# A helical minibinder against a Nocardia TetR family regulator

The starting design is a 94-residue minibinder that lays its first two helices against a mostly helical surface of a TetR family transcriptional regulator from Nocardia. All structures and binding outcomes here are predicted by computation, not measured.

Target: MTTPTRRPRGRPKQEGLAEQRREQIVQAAYEVFTEQGYRATTVSEIARHAGVGQGTVYRYFDSKVEILREVFDWSAQRGFTALDLEKLAAPVDSFAELSDRIRNLADALTELADQDPRLLKLLAVEASAADPELQQRVVGLEQMLASRIAEALAAGIDNGRIRSGVPARVYGHLLISLVLPGFTDMFYARMTPSLRARHAAAVSDLLERALRNGTAP

Starting design: MDEKEQDKLRAFKYLVKKAIYFLKFSDNKEERREFIRLALEIMLDYAKDSEVKSFIKELIVILQKVDNGESSPEDLEKKLEELYEELTKRLDKS

Here is the predicted structure of the unmutated complex.
């Protein structure tokens, strides 16, 4: 099943330097985009922040939107590290355990949004508005989270500890869809204790109803 | 409309948006049907407004017709878009 690689062994230092230079530019772009927004940023400003000439930036990227795509991927990878996706996918033994895990995910996403609200606005709002390909990548991130939850649930179904009348992947997508609406409010206002309590209650209530409907024949 | 009801309608909008996405881009008929069915059933249990309930009940019927080959997925998509717009109007009036 494995496809052999066709990349010959090249000079590792030269490949590493080019990749390092590209990441330097992406990190500079992240900093400028989050400080002043995507629309207000020019490639010249990114180059200056990175300490390189504008021509050097254009050796790696054809346009500002290509740089945004790399910032998106770079930022998303950092966010997923903070969410501990392996823990999210670990098997659950009950729907109650799954519900607790979804609540913890919602809390972690809330904390991430509180630490850097301009990053989430960049990723969720500005990127999607600027580029249809990035809109699809946002959907891909949601699907990845949904897949992790489905993986956890499927293990419990496979070992006989959980009974479900609905495929695990459907549950994964449903549960992520119930978590995400609270983050719209966080982009425009900081999470308050009242908003957090209402969000948690709504998620808990919707999870209970999803479990009831999903376990029915 | 109080804040608790607004939170529910925001959740409904997101579920409807995801249902439209599945209908347009998913190749798996079972997952598409089951997601849309479960989402509509949850929303019906939660909805208090009779017009919203009526939209959801109509969508459940259309989903069954699409599953039976009696209606097109485009008919379902159009009705989901109408519900999305109705939910948006209700949130904007708040």
């Amino acid at each position: 099943m494995t496809t052999p690689t066709r990349r010959p062994r090249g000079r590792p230092k030269q490949e590493g330097l080019a990749e390092q230079r590209r990441e330097q530019i992406v990190q500079a772009a992240y900093e400028v985009f989050t400080e002043q927004g995507y629309r207000a940023t020019t490639v010249s400003e990114i180059a200056r922040h990175a300490g390189v000439g504008q021509g050097t930036v254009y050796r790696y990227f054809d346009s500002k939107v290509e740089i945004l795509r790399e910032v998106f991927d770079w930022s998303a990878q950092r966010g997923f590290t903070a969410l501990d996706l392996e823990k999210l996918a670990a098997p659950v033994d009950s729907f109650a355990e799954l519900s607790d895990r979804i609540r913890n995910l919602a809390d972690a996403l809330t904390e991430l949004a509180d630490q850097d609200p301009r990053l989430l606005k960049l990723l969720a709002v500005e990127a999607s508005a600027a580029d249809p390909e990035l809109q699809q990548r946002v959907v891909g991130l949601e699907q990845m989270l949904a897949s992790r939850i489905a993986e956890a649930l499927a293990a419990g179904i496979d070992n006989g500890r959980i009974r479900s009348g609905v495929p695990a992947r459907v549950y994964g997508h449903l549960l992520i869809s119930l978590v995400l609406p609270g983050f719209t409010d966080m982009f425009y206002a900081r999470m308050t204790p009242s908003l957090r309590a209402r969000h948690a209650a709504a998620v808990s209530d919707l999870l209970e109803r999803a479990l009831r409907n999903g376990t029915a024949p | 409309m109080d804040e608790k009801e607004q939170d529910k309608l925001r959740a409904f909008k997101y579920l409807v948006k995801k249902a439209i996405y599945f209908l347009k881009f998913s190749d798996n008929k079972e997952e598409r049907r089951e997601f849309i069915r479960l989402a509509l059933e949850i929303m019906l249990d939660y909805a208090k407004d009779s017009e919203v309930k009526s939209f959801i009940k109509e969508l459940i019927v259309i989903l069954q017709k699409v599953d039976n080959g009696e209606s097109s997925p485009e008919d379902l998509e159009k009705k989901l878009e109408e519900l999305y717009e109705e939910l948006t109007k209700r949130l904007d009036k708040s």

On binder helix 1, Y14 lies against the target's S177, L180 and P181, while L15 meets L178, Y21 meets V139 and F22 meets H173. On helix 2, F35, L38 and I42 gather around the target's L174, and Y46 rests along D205, L206 and R209. Salt bridges link the binder's E3 and D7 to R198, K18 to E142, and E31 to R169.

Each variant is compared with the baseline, the best design up to that point. Mutations are always in the binder.

## 1. F35I

F35I is predicted to be harmful. The original ring, on helix 2, lies against the target's H173 and L174. With isoleucine the binder cannot be placed reliably, so there are no new contacts to interpret. A shorter, branched side chain may be a poor substitute for that broad, flat face.

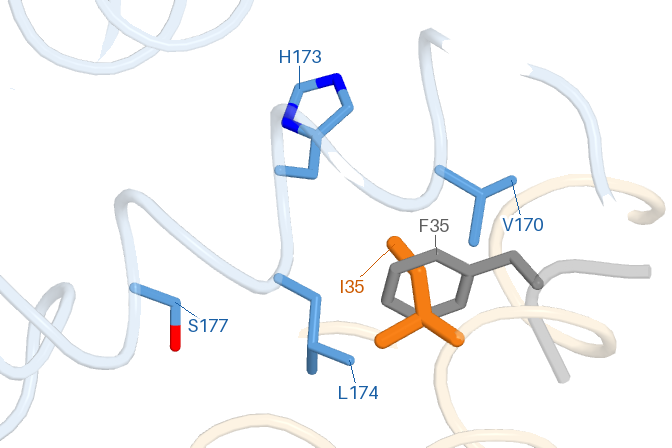
F35I near the target's V170, H173, L174 and S177, with the old side chain gray, the new one orange and target residues blue. These views use one predicted model apiece and draw its polar contacts as dashes; the text goes by what most predictions agree on, which may be fewer bonds.

## 2. R10Q + E34K

The R10Q + E34K variant is predicted to bind more weakly, and its position on the target is uncertain. In the baseline, R10 on helix 1 has no consistent partner, while E34 on helix 2 touches the target's V170. Lysine might be unwelcome so near the target's R169, but the two mutations cannot be separated.

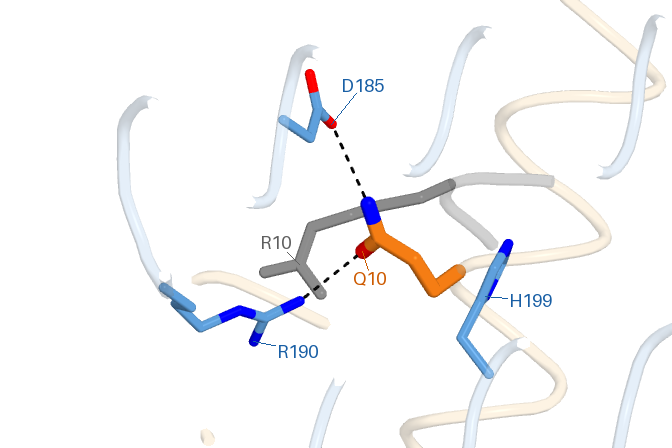
R10Q with the target's D185, R190 and H199.

## 3. A11N + F25Y

Together, A11N + F25Y are predicted to be helpful. On helix 1, A11 only grazes the target's P181 and L206, whereas the longer asparagine settles against both. Residue 25 makes no lasting target contact with either ring. Elsewhere, the binder's K8 gains a salt bridge to D205. Better filling at position 11 is a plausible explanation, though neither mutation is tested alone. Both enter the baseline.

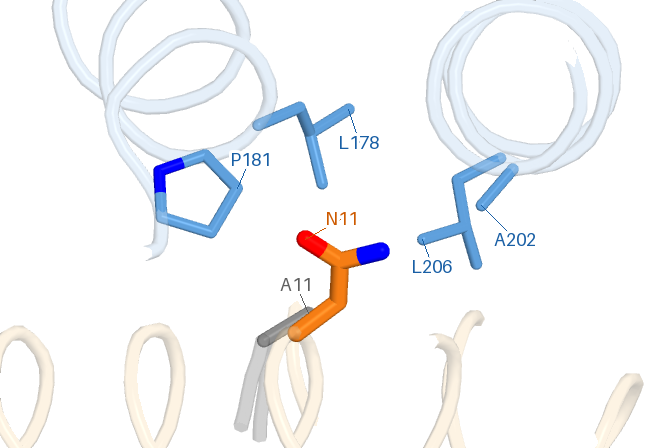
A11N among the target's L178, P181, A202 and L206.

## 4. I42V

I42V is predicted to be harmless, with no clear gain. Isoleucine on helix 2 spans the target's L174 and A210, while valine, one carbon smaller, keeps only A210. The bridge from the binder's K8 to D205 also disappears. This baseline appears to tolerate the losses, but I42 stays.

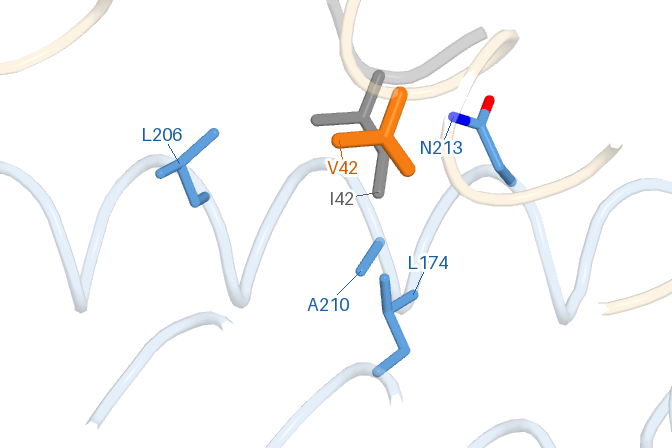
I42V with the target's L174, L206, A210 and N213.

## 5. E3A + L38F

With E3A + L38F, the design is predicted to bind much more weakly, and no dependable binding arrangement emerges. Alanine cannot form the salt bridge that E3, near the start of helix 1, makes with the target's R198. On helix 2, L38 fits among the target's V166, L174 and N213, where a rigid ring may be too bulky. Either change, or both, could be responsible.

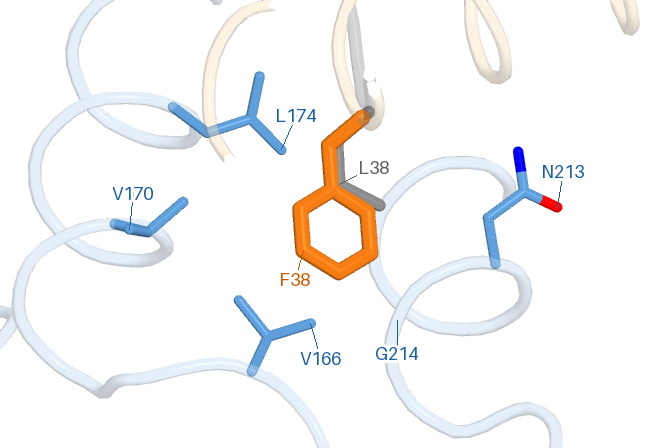
L38F laid onto the earlier design's pose, with the target's V166, V170, L174, N213 and G214.

## 6. R10E + K18R

The helix 1 pair R10E + K18R is predicted to be harmful. Position 10 has no stable target partner before or after its charge is reversed. Arginine at 18 preserves the lysine's salt bridge to the target's E142 and adds contact with S177. These contacts do not explain the decline. Both variants that replace R10 fare worse, but each carries a second mutation.

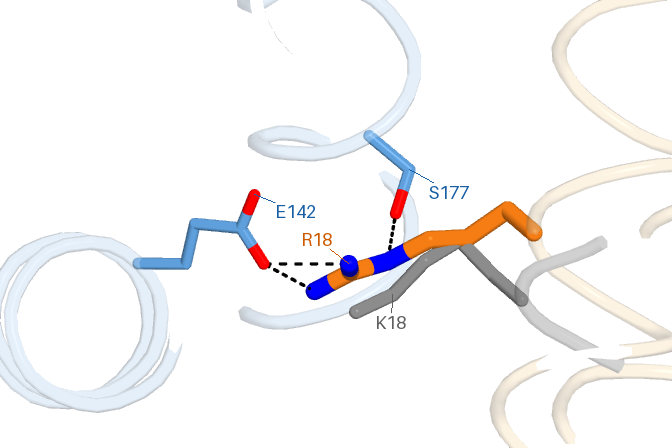
K18R beside the target's E142 and S177.

## 7. F35L

Binding is predicted to be weaker with F35L. Leucine touches the target's V170 and gives up the ring's contacts with H173 and L174. The binder's E3 gains a backbone hydrogen bond to R198, but K8 loses D205, Y14 loses L180 and E34 loses V170. Taken with F35I, this suggests that hydrophobicity alone is insufficient and that the site suits phenylalanine's reach and flat shape.

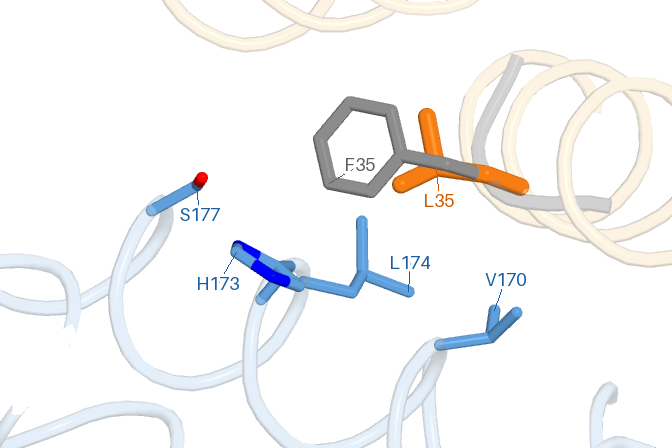
F35L with the target's V170, H173, L174 and S177.

## 8. Y46F

The Y46F variant is predicted to bind more tightly. Both rings lie along the target's D205, L206 and R209 from helix 2. The tyrosine hydrogen-bonds to D205 in the starting design, but no longer does so in this baseline, so removing its hydroxyl may spare a poorly satisfied polar group. Farther away, the binder's E3 gains a backbone hydrogen bond to R198, and Y21 a hydrogen bond to Q143. F46 is carried forward.

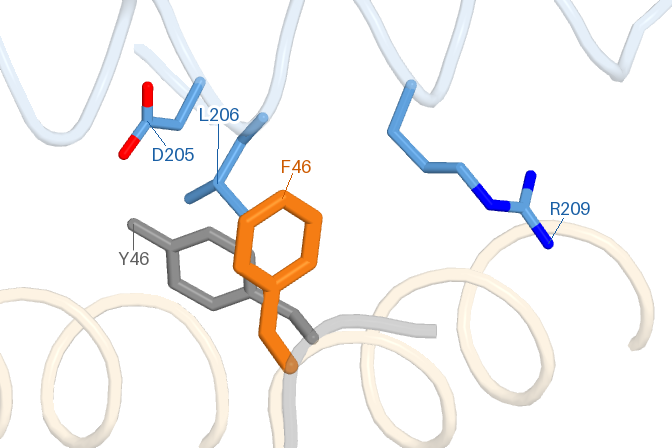
Y46F against the target's D205, L206 and R209.

## 9. S54E

S54E is predicted to make little difference. The position is on helix 3, away from the interface, and neither serine nor glutamate engages the target. The backbone hydrogen bond between the binder's E3 and the target's R198 drops out at no evident cost. The baseline keeps S54.

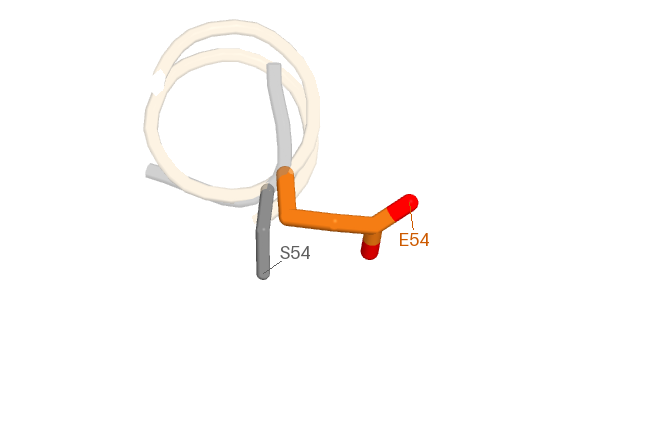
S54E, with no target residue close enough to be drawn.

## 10. N28D

The prediction for N28D is harmless but no better. This residue sits in the loop between helices 1 and 2, where neither the amide nor the similarly sized carboxylate finds a target partner. The added charge probably has little to act on, and N28 remains.

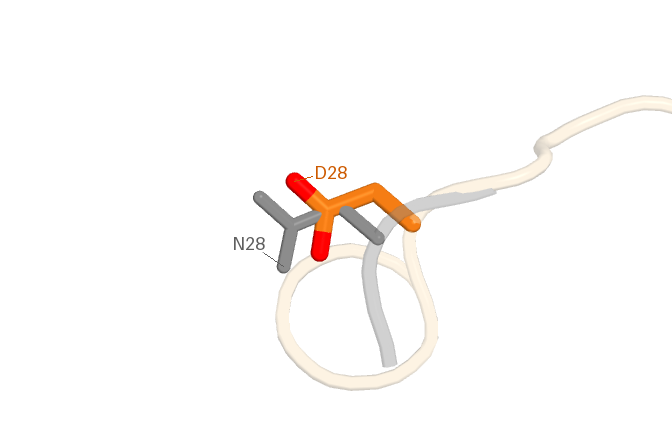
N28D, with no target residue within drawing range.

## 11. E41R

E41R is predicted to be very harmful. On helix 2, the glutamate only brushes the target's R209, and arginine only brushes N213. Elsewhere, the binder's I42 loses R209, and the hydrogen bonds from E3 to R198 and Y21 to Q143 vanish. A likely reading is that an acid complements R209 even without close contact, while another positive charge repels it.

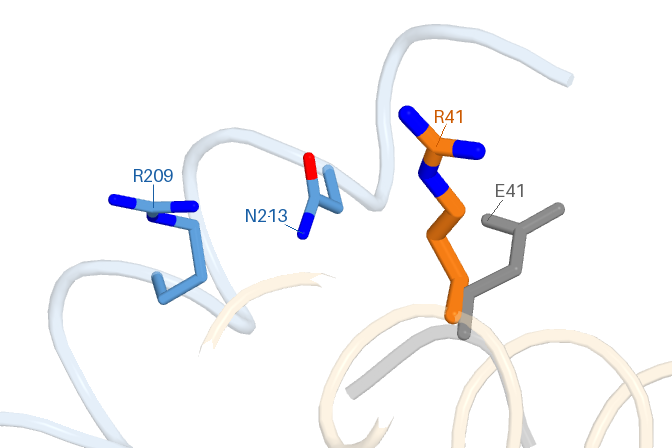
E41R near the target's R209 and N213.

## 12. K8Y

Tighter binding is predicted for K8Y. Lysine on helix 1 touches and forms a salt bridge with the target's D205. Tyrosine keeps a polar link to D205 through a hydrogen bond and also covers A202 and L206. That broader fit appears to outweigh losing the ion pair, along with the contacts from the binder's N11 to P181 and Y14 to L180. Y8 joins the baseline.

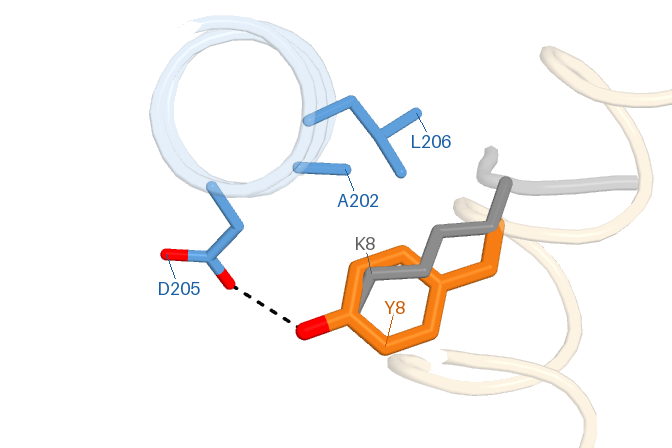
K8Y with the target's A202, D205 and L206.

## 13. I42V

On the present baseline, I42V is predicted to be harmful. Isoleucine now touches the target's L174, R209 and A210. Valine keeps A210 and picks up L206, but loses the other two. The same mutation is tolerated in variant 4, before F46 and Y8 arrive and with no R209 contact to lose, so the value of the extra carbon seems to depend on its surroundings.

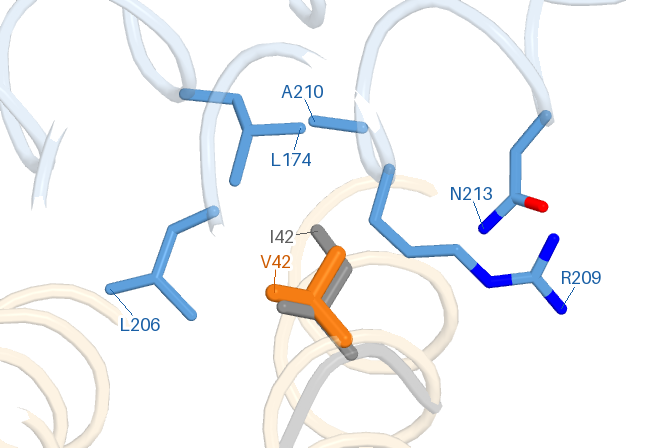
I42V among the target's L174, L206, R209, A210 and N213.

## 14. D7R + E41Y

Combining D7R + E41Y is predicted to weaken binding. On helix 1, D7 forms a salt bridge with the target's R198. Arginine touches R198 and H199 but brings a like charge. At 41, slight contact with R209 and N213 shrinks to N213 alone. The binder's N11 regains P181, while Y8 loses its close fit against D205. Both mutations remove an acid near a target arginine, and either could contribute.

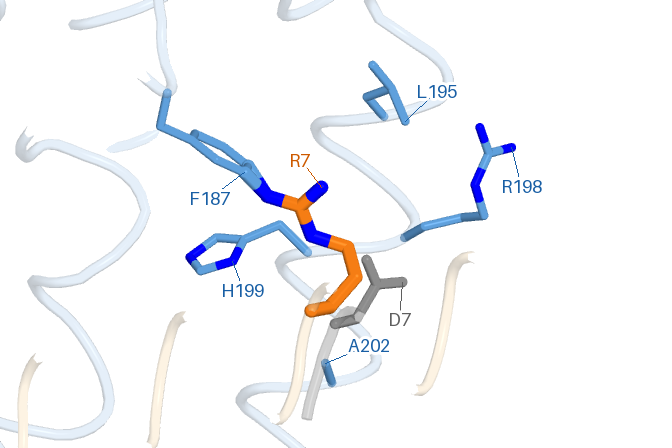
D7R with the target's F187, L195, R198, H199 and A202.

## 15. D7H + D45N

A large drop in binding is predicted for D7H + D45N. Histidine leaves the target's R198 to hydrogen-bond with H199 and touch A202. On helix 2, D45 has a salt bridge to R209, whereas neutral asparagine only skims R209 and N213. The binder's Y21 also loses V139, and I42 loses R209. The broken salt bridges are plausible causes, but their separate costs are unknown.

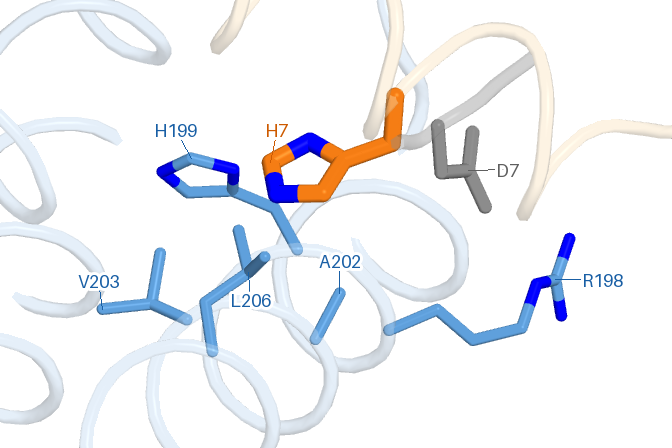
D7H with the target's R198, H199, A202, V203 and L206.

## 16. Y8M

The Y8M variant is predicted to bind far more weakly. Methionine holds none of the tyrosine's contacts with the target's A202, D205 and L206. Restored contacts from the binder's N11 to P181 and Y14 to L180 do not compensate. Lysine and tyrosine both offer D205 a polar partner, which methionine cannot, and tyrosine adds a rigid ring. Its advantage probably draws on both features.

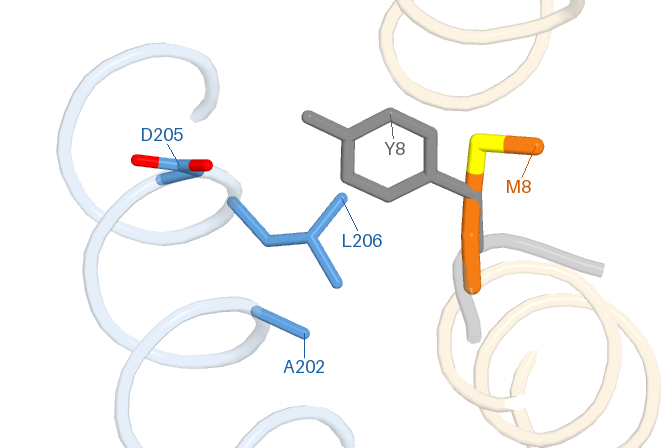
Y8M near the target's A202, D205 and L206.

## 17. D7L + E30Y

D7L + E30Y is predicted to be harmless overall, without improving on the baseline. Leucine trades the salt bridge to the target's R198 for contact with F187, H199 and A202. On helix 2, tyrosine rests on the target's loop residue P167, which E30 scarcely reaches. The binder's E3 gains L195 and E31 gains P167, while Y8 loosens against D205. New nonpolar contact may offset the lost bridge, which is evidently dispensable in this combination. Neither mutation is kept.

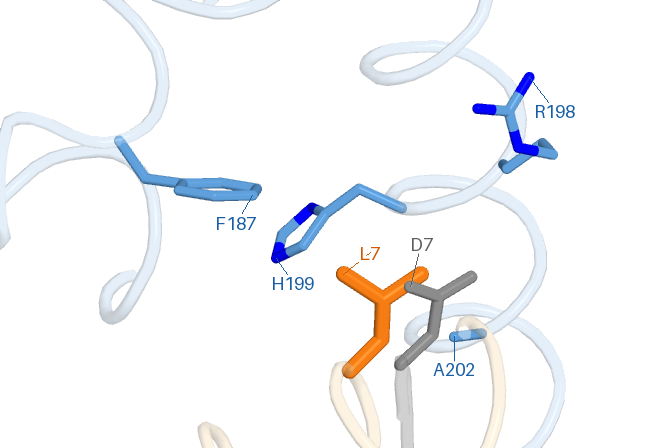
D7L with the target's F187, R198, H199 and A202.

## The resulting design

The best design is variant 12, which carries K8Y + A11N + F25Y + Y46F. It is predicted to bind much more tightly than the starting design, with a confidently modelled interface.

Final design: MDEKEQDYLRNFKYLVKKAIYFLKYSDNKEERREFIRLALEIMLDFAKDSEVKSFIKELIVILQKVDNGESSPEDLEKKLEELYEELTKRLDKS

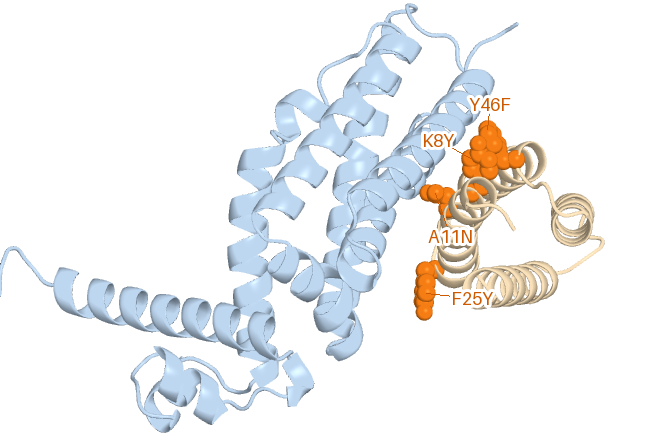
The final complex, with the target pale blue, the binder pale orange and the side chains that differ from the start as orange spheres.

## What this target wants from a binder

The predictions favor aromatic rings along the target's A202 to R209 stretch. Binder position 8 does best with tyrosine, which covers A202 and L206 while hydrogen-bonding to D205. Position 46 prefers phenylalanine to tyrosine. N11 also touches L206, though its predicted benefit is seen only together with Y25.

Around the target's H173 and L174, the predictions favor phenylalanine at binder position 35 and isoleucine at 42. L38 is worth keeping, although its replacement is tested only in a pair. The binder's Y14, L15, Y21 and F22 extend the interface to P181, L178, V139 and H173, but are never varied.

At the edges, the favored design sets binder acids near target arginines: E3 and D7 by R198, E31 by R169, and E41 and D45 by R209. The binder's K4 and K18 pair with D205 and E142. Among these charges, only E41 is tested alone, and D7 can give way to leucine when Y30 accompanies it.

The clearest things to avoid, by these predictions, are arginine at 41, methionine at 8, leucine or isoleucine at 35, and valine at 42 once Y8 and F46 are present. The mutations tried away from the target, at 28 and 54, offer no predicted gain.